# Nanobody mutations against a Caudoviricetes kinase

The target is a kinase, or possibly one domain of it, from an unclassified Caudoviricetes virus.

Target sequence: MNMFTTKDTTFAMMVGLPGSGKSTYAMAVLEQNPEMVYISTDALVQERADALGLTYDDVWPDYIAEATKLCNEAFAAARKAGAPILWDQTNLGVKKRRGLLSQVPKSYTTVALYFEVDEELRQQRIANRPGKTIPEHIDRSMVASYVRPSHEEGFDMLVDVVGVMNYLVPA

Starting nanobody, numbered sequentially rather than by an antibody scheme: QVQLQESGGGLVQPGGSLRLSCAASGDILSIFRDGWYRQSPGKQRELVATINTRGSTNHVYSVKGRFTISRENAKNAWYLQMNSLKPEDTGVYYCHARRIVPPASWGQGTQVTVSS

Predicted complex (target, then binder):
């Protein structure tokens, strides 16, 4: 069952550790919502790398500042137009999420899309990423920082994406 | 700004083939993902297929095995090869480029009519 349509003004914040399946899910959501604005510095760096025949790590140092500027511009433009938004940045802690939500107009329905997967699978996915590396101590810091989103933060809806997908997948 | 131009639509008999083309110009590095959507009379615009610059594709179930999206990165163009066409494939086909900063870019649409 499709939870999103292009007819709704939705701000969807993706919350998950690297390797949790956020990007695969994001692509599916975006395909069903052609006017949805996708805000992800990682995606911009990766698309620039792909266009140039380079890796993420090759592009990141020279492009990350511009990618961040473009994401800020995209967020401002989307809010002005009332466009649906998929926010795919690092959003592991409560303070950062509350700060971001405070910038979202009240006309939006706010959704937290959280991704919790088996740690062994997550580590396998990270290890299999060519050209994009995460130092082990950075990953451990991210794991330690993760807090499952809650309604007390101000979200209108919470979605356990992995749990819902497991329920909906035919036997 | 990205401008999109479709071509290749037309009238064809059931079982026939058409190849749609979309050429992008302007700020091509602002494009994130490319696709084709279609709209039948009285219905909402729906996804047909998408492709990224690495060539990874997705096709809706109803066209799998019959339609193929492809991309020529050097030309900033993507294509929809439509084989074994059926009357239910009739509609206006739009190319779509998701841009980093909204709005997304759409072509003006090209009519595909599958009729005896």
């Amino acid at each position: 069952m499709n939870m999103f349509t292009t007819k709704d003004t939705t701000f969807a914040m993706m919350v998950g550790l690297p390797g949790s399946g956020k990007s695969t899910y994001a692509m599916a959501v975006l395909e069903q919502n052609p006017e949805m604005v996708y805000i992800s510095t990682d995606a911009l760096v990766q698309e620039r790398a792909d266009a140039l025949g380079l890796t993420y790590d090759d592009v990141w140092p020279d492009y990350i500042a511009e990618a961040t500027k473009l994401c800020n511009e995209a967020f401002a433009a989307a809010r002005k137009a009332g466009a649906p938004i998929l926010w795919d940045q690092t959003n592991l802690g409560v303070k950062k999420r509350r700060g971001l939500l405070s910038q979202v107009p009240k006309s939006y329905t706010t959704v937290a899309l959280y991704f919790e997967v088996d740690e062994e699978l997550r580590q396998q996915r990270i290890a299999n990423r060519p050209g994009k590396t995460i130092p082990e101590h950075i990953d451990r810091s991210m794991v330690a920082s993760y807090v499952r989103p809650s309604h007390e933060e101000g979200f209108d809806m919470l979605v356990d994406v992995v749990g819902v997908m497991n329920y909906l997948v035919p036997a | 700004q990205v401008q999109l131009q479709e071509s290749g639509g037309g009238l064809v008999q059931p079982g026939g083939s058409l190849r749609l083309s979309c050429a992008a110009s302007g700020d091509i590095l602002s494009i994130f993902r490319d696709g084709w959507y279609r709209q039948s009379p009285g219905k909402q615009r729906e996804l047909v297929a998408t492709i990224n610059t690495r060539g990874s594709t997705n096709h809706v179930y109803s066209v799998k095995g019959r339609f193929t999206i492809s991309r020529e990165n050097a030309k900033n163009a993507w294509y929809l090869q439509m084989n074994s066409l059926k009357p239910e494939d009739t509609g206006v086909y739009y190319c779509h480029a998701r841009r980093i900063v909204p709005p997304a870019s759409w072509g003006q649409g090209t009519q595909v009519t599958v009729s005896s």

All structures here are computer models, and every effect on binding is a prediction from scoring them, not a measurement.

## Histidine 96 to valine

The first candidate changes histidine 96 to valine in the nanobody's CDR3. His96 rests against Pro34, in a target loop, and hydrogen-bonds to its backbone.

By the score, the candidate is far inferior to the starting sequence, which remains the parent. The model finds no reliable binding arrangement, so the new contacts are unknown. Valine's side chain cannot hydrogen-bond, which may cost the nanobody an anchor.

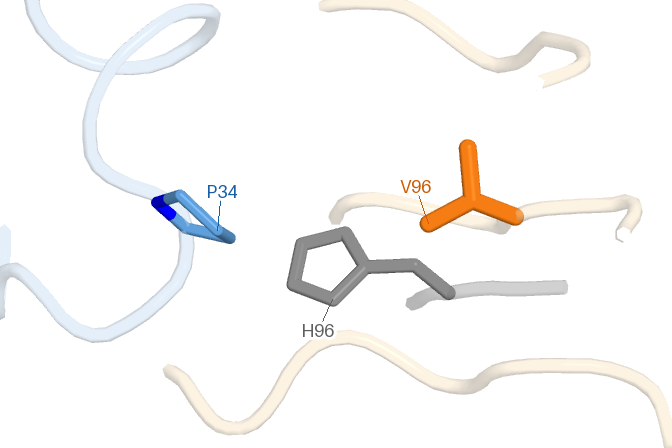
Histidine 96 to valine beside target Pro34, with the old side chain in gray, the new one in orange and the target in blue. Each close-up shows one of several predicted models, with close polar atoms joined by dashes; some don't hold up in repeat predictions, and the text doesn't count them.

## Proline 102 to glutamate

Pro102, also in CDR3, lies against Val37 on a target strand and Ala77 on a helix. Here it becomes glutamate.

This candidate scores as far superior and becomes the parent sequence. Glu102 itself only grazes Val37, but its neighbors shift. Nanobody Val101 gains a backbone-to-backbone hydrogen bond with target Tyr38, and Ile100 exchanges target Leu70 for Ala43 and Glu47. Nanobody Thr53 loses its hydrogen bond to Glu47, and Arg98 its packing on Pro34. Removing the rigid proline probably lets CDR3 settle along the target strand.

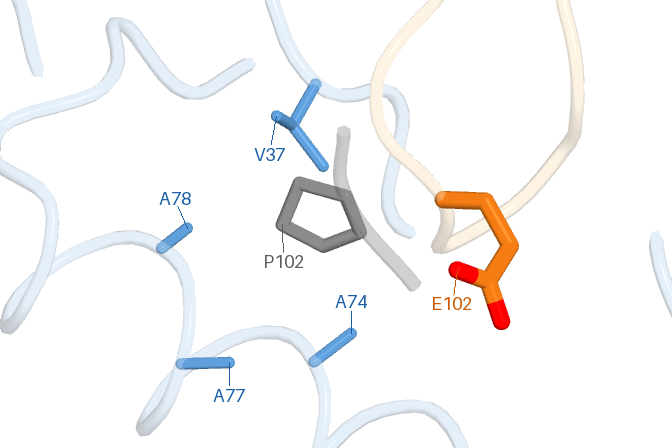
Proline 102 to glutamate, with target Val37, Ala74, Ala77 and Ala78.

## Phenylalanine 32 to methionine

In the parent sequence, CDR1 residue Phe32 touches the target's Met27 and Tyr38. The mutation replaces its ring with methionine's flexible chain.

The two are about level by the score, and the parent is kept. Met32 reaches the same two residues, suggesting that hydrophobic bulk is enough here, with or without a ring.

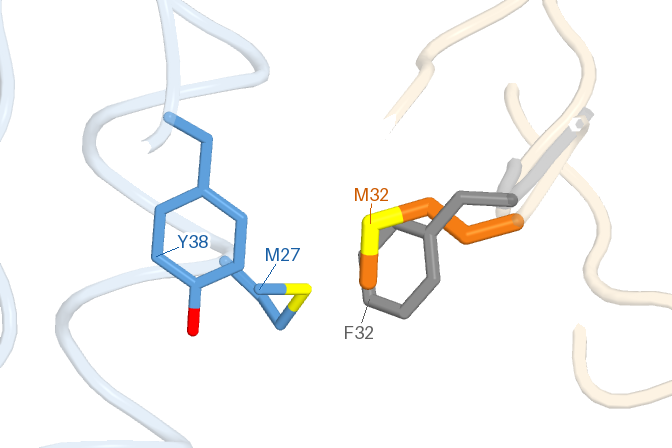
Phenylalanine 32 to methionine, with target Met27 and Tyr38.

## Valine 101 to serine

Besides its backbone bond to Tyr38, nanobody Val101 nestles against the target's helical residues Leu44, Cys71 and Ala74. This candidate substitutes serine.

The score marks it as far inferior to the parent. Ser101 keeps the backbone bond but loses all the packing. A small polar side chain likely leaves this hydrophobic pocket unfilled, and the bond alone does not compensate.

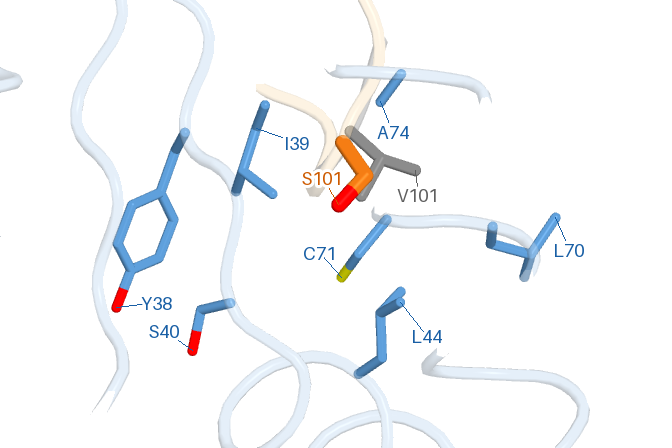
Valine 101 to serine, with target Tyr38, Leu44, Cys71, Ala74 and nearby residues.

## Glutamate 102 to aspartate

Nanobody Glu102, which only brushes target Val37, is shortened to aspartate with its charge intact.

The score is essentially unchanged, so glutamate stays. Asp102 makes no lasting contact with the target. This supports the idea that the earlier gain came from removing proline, though a role for the negative charge is not excluded.

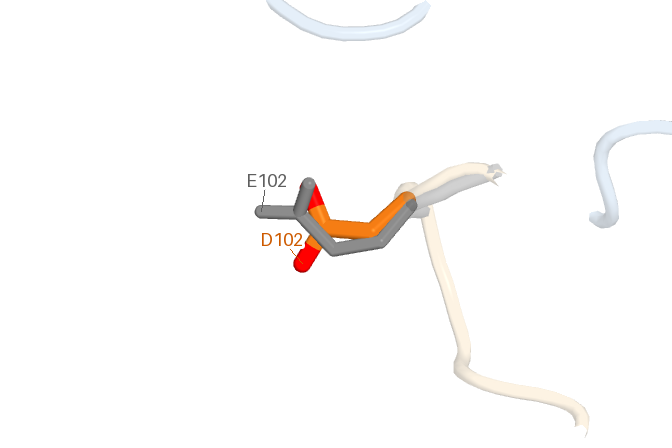
Glutamate 102 to aspartate, with no target residue near enough to show.

## Arginine 98 to tyrosine

Arg98 in CDR3 hydrogen-bonds to the target backbone at Leu30, Asn33, Pro34 and Met36, where a helix gives way to a loop. It also leans on Leu30. The mutation puts tyrosine in its place.

The result is inferior by the score and is dropped. Tyr98 lies against Leu30 and Glu31 but forms none of those bonds. Arginine's guanidinium group can donate to several backbone carbonyls at once, which a single hydroxyl presumably cannot match.

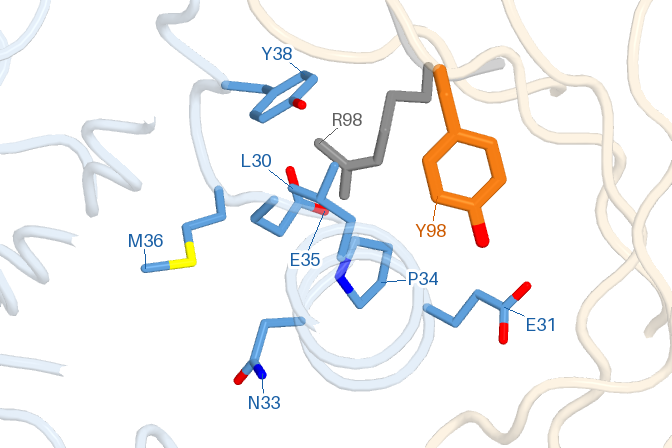
Arginine 98 to tyrosine, with target Leu30, Glu31, Asn33 to Met36, and Tyr38.

## Leucine 29 to glutamine

CDR1 residue Leu29 has only a glancing contact with target Glu47. This candidate tries polar glutamine there.

It is neither superior nor inferior to any clear degree, and the parent stands. Gln29 stays just as marginal to Glu47, so its ability to hydrogen-bond appears to go unused.

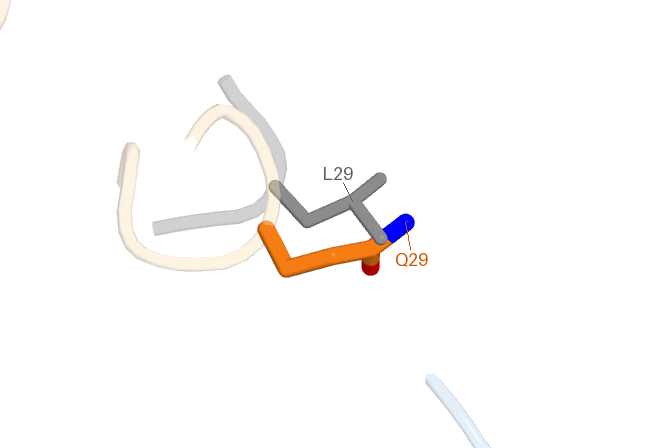
Leucine 29 to glutamine, with no target residue within drawing range.

## Leucine 29 to phenylalanine

The same nanobody leucine, at the fringe of target Glu47, now becomes the larger, aromatic phenylalanine.

Candidate and parent score about equally, and leucine is retained. The ring also does little more than skim Glu47. Position 29 seems too peripheral for either polarity or bulk to matter much.

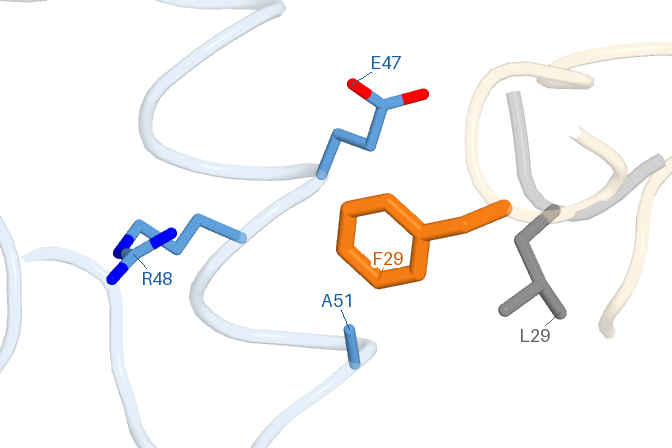
Leucine 29 to phenylalanine, with target Glu47, Arg48 and Ala51.

## Arginine 98 to asparagine

This mutation swaps nanobody Arg98, bonded to the target backbone at Leu30 and the following loop, for the shorter, neutral asparagine.

The candidate proves far inferior by the score and is set aside. Asn98 scarcely reaches Leu30, and the backbone bonds disappear. Nanobody Arg33 picks up a hydrogen bond to the Met27 backbone and packs against Met27 and Glu31, without making up the loss. Asparagine can donate hydrogen bonds but is probably too short to deliver them here.

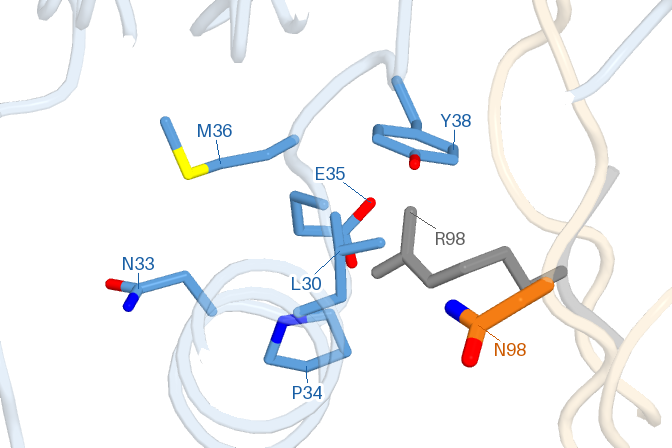
Arginine 98 to asparagine, with target Leu30, Asn33 to Met36, and Tyr38.

## Proline 103 to phenylalanine

Pro103 in CDR3 makes only faint contact with target Val37. The candidate carries phenylalanine instead.

By the score it is superior, and it takes over as the parent sequence, with Glu102 still in place. Phe103 covers Val37, the helical Ala77, Ala78 and Ala81, and Ala83 in the loop beyond. Nanobody Val101 also gains contact with target Leu70. Alanines leave a shallow nonpolar surface, and burying it under a broad ring likely explains the gain.

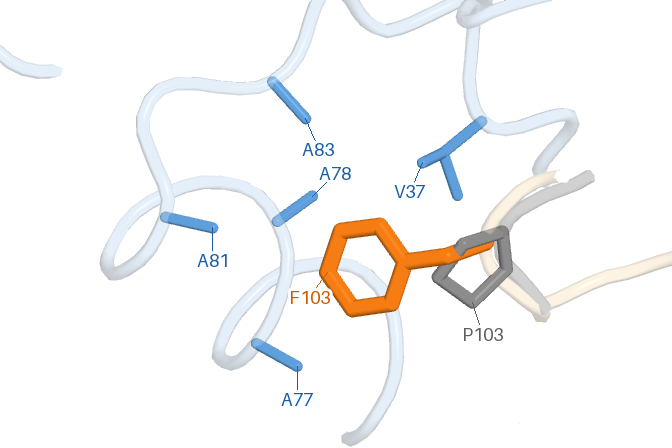
Proline 103 to phenylalanine, with target Val37, Ala77, Ala78, Ala81 and Ala83.

## Histidine 96 to isoleucine

In the new parent, nanobody His96 still touches target Pro34 and bonds to its backbone. It is changed to isoleucine.

This sequence is far inferior by the score, so histidine stays. Ile96 hardly meets Pro34. Nanobody Arg98 also loses its bonds to Leu30 and Asn33, and Asn58 its packing against target Glu31. Together with the valine result, this suggests that histidine holds the target loop in a way that branched aliphatic side chains cannot.

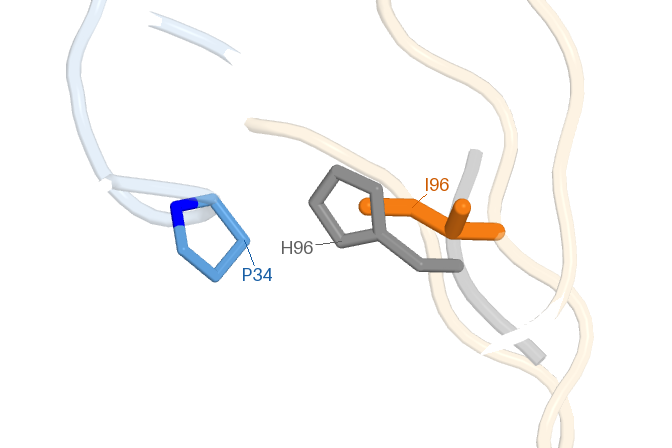
Histidine 96 to isoleucine, with target Pro34.

## Arginine 33 to phenylalanine

CDR1 residue Arg33 lies along target Met27 and forms a salt bridge with Glu31 on the same helix. The mutation introduces phenylalanine.

Scoring finds the candidate inferior, and it is not carried forward. Phe33 rests on Glu31, with neither the salt bridge nor the Met27 contact. A nonpolar ring is probably a poorer partner for this acidic residue than a positive charge.

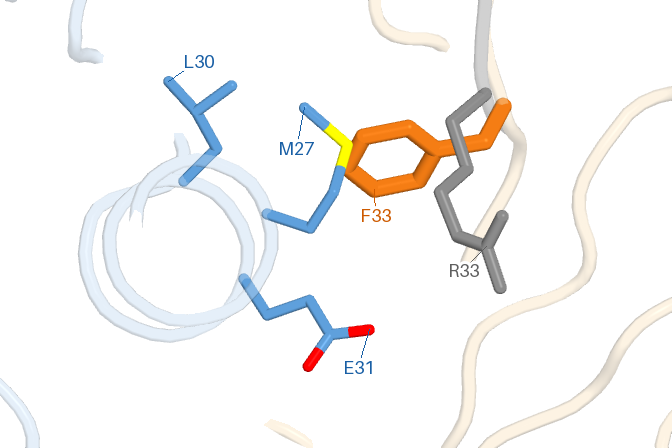
Arginine 33 to phenylalanine, with target Met27, Leu30 and Glu31.

## Valine 101 to leucine

Nanobody Val101 now contacts target Leu44, Leu70, Cys71 and Ala74 while bonding to the Tyr38 backbone. Leucine adds one carbon.

The parent is superior by the score and keeps its place. Leu101 retains all of those contacts and adds Ile39, but other nanobody residues lose packing: Leu47 with Glu31, Ile100 with Tyr38, and Phe103 with Ala77. The longer side chain may overfill the pocket and nudge the nanobody out of position.

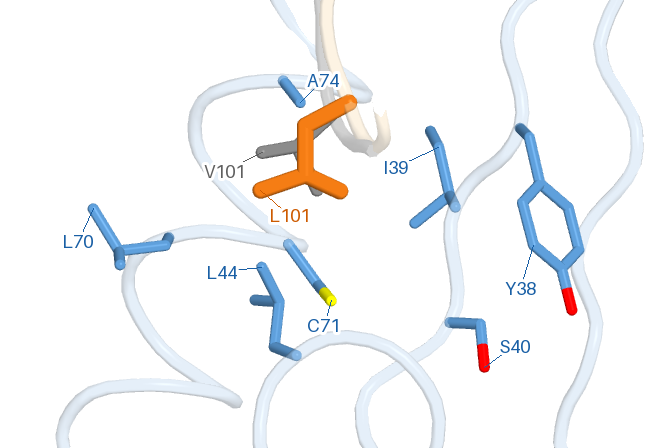
Valine 101 to leucine, with target Tyr38, Ile39, Leu44, Leu70, Cys71, Ala74 and nearby Ser40.

## Isoleucine 100 to tryptophan

Ile100 in CDR3 sits between the target's Tyr38 and the helix bearing Ala43, Leu44 and Glu47. This candidate enlarges it to tryptophan.

It comes out far inferior by the score and is discarded. Trp100 touches the same residues, while neighboring Val101 loses target Leu70. Crowding by the large ring is plausible, but the contacts alone do not explain so large a drop.

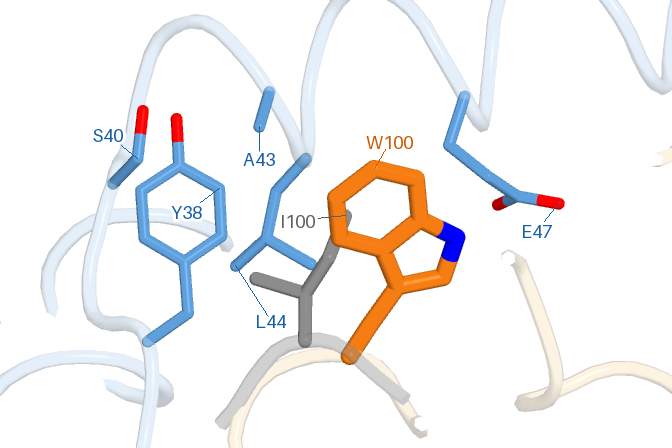
Isoleucine 100 to tryptophan, with target Tyr38, Ser40, Ala43, Leu44 and Glu47.

## Arginine 98 to isoleucine

Alongside its backbone hydrogen bonds, nanobody Arg98 packs against target Leu30 and Pro34 in this parent. The mutation makes it isoleucine.

The score rates the candidate inferior, leaving the parent unchanged. Ile98 keeps only the Leu30 contact. As with tyrosine, nonpolar packing apparently cannot replace the hydrogen bonds.

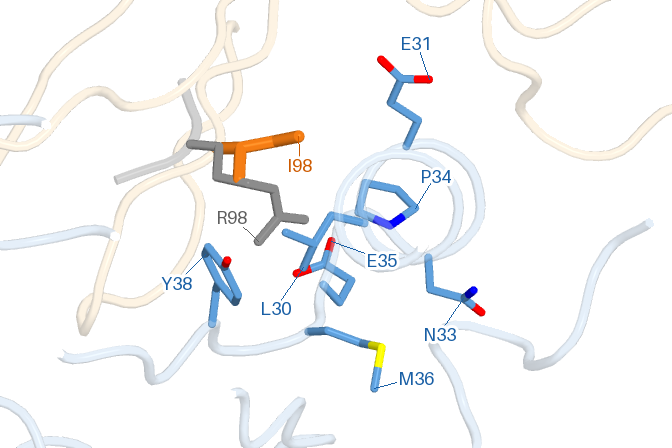
Arginine 98 to isoleucine, with target Leu30, Glu31, Asn33 to Met36, and Tyr38.

## Arginine 98 to threonine

Small, polar threonine replaces nanobody Arg98, which bonds to the target backbone at Leu30, Asn33, Pro34 and Met36.

Inferior by the score, this candidate is also dropped. Thr98 has no stable target contact, and nanobody Asn58 stops packing against Glu31. Every replacement tried at 98 loses the backbone bonds, the likely common cause, although the contacts do not show why asparagine fares worst.

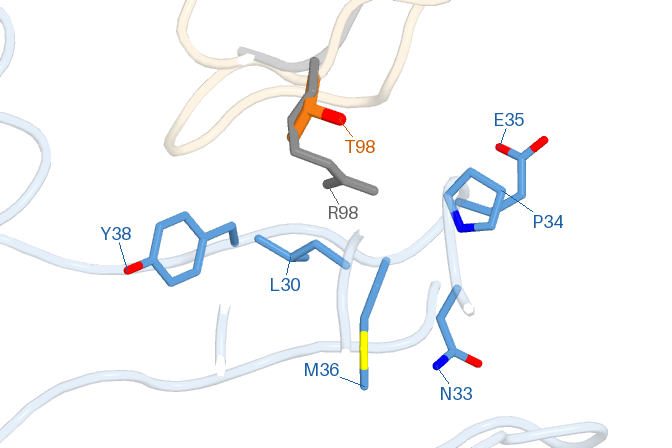
Arginine 98 to threonine, with target Leu30, Asn33 to Met36, and Tyr38.

## The resulting design

The best design carries proline 102 to glutamate and proline 103 to phenylalanine. It is far superior to the start by the score, and its interface is modelled with confidence.

Final sequence: QVQLQESGGGLVQPGGSLRLSCAASGDILSIFRDGWYRQSPGKQRELVATINTRGSTNHVYSVKGRFTISRENAKNAWYLQMNSLKPEDTGVYYCHARRIVEFASWGQGTQVTVSS

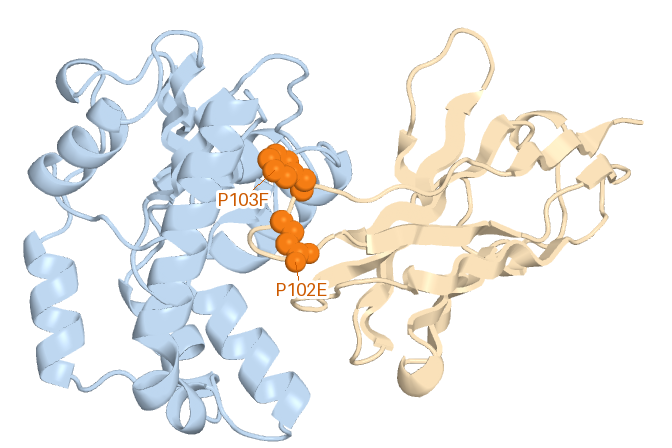
The whole final complex, with the target in pale blue, the nanobody in pale orange and the mutated side chains as orange spheres.

## What the target wants from a binder

The predictions favor hydrogen-bond donors facing the target backbone from Leu30 to Met36: histidine at nanobody position 96 and long, charged arginine at 98. They also favor arginine at 33 opposite target Glu31. Nanobody Tyr37, Thr50 and Asn58 bond to Glu31 too, Trp106 to Glu35, and Arg54 pairs with Asp50, though these positions are untested.

On the target's hydrophobic surface, the models prefer matched sizes: isoleucine at nanobody position 100, valine at 101 in the pocket by Leu44 and Cys71, and phenylalanine at 103 over the alanine patch. Glutamate or aspartate serves at 102, probably by letting Val101 pair with the Tyr38 backbone. Position 32 accepts phenylalanine or methionine, and 29 tolerates both changes tried.

For predicted binding, avoid proline at 102, branched aliphatic residues at 96, loss of arginine at 33 or 98, tryptophan at 100, and either the smaller serine or the larger leucine at 101.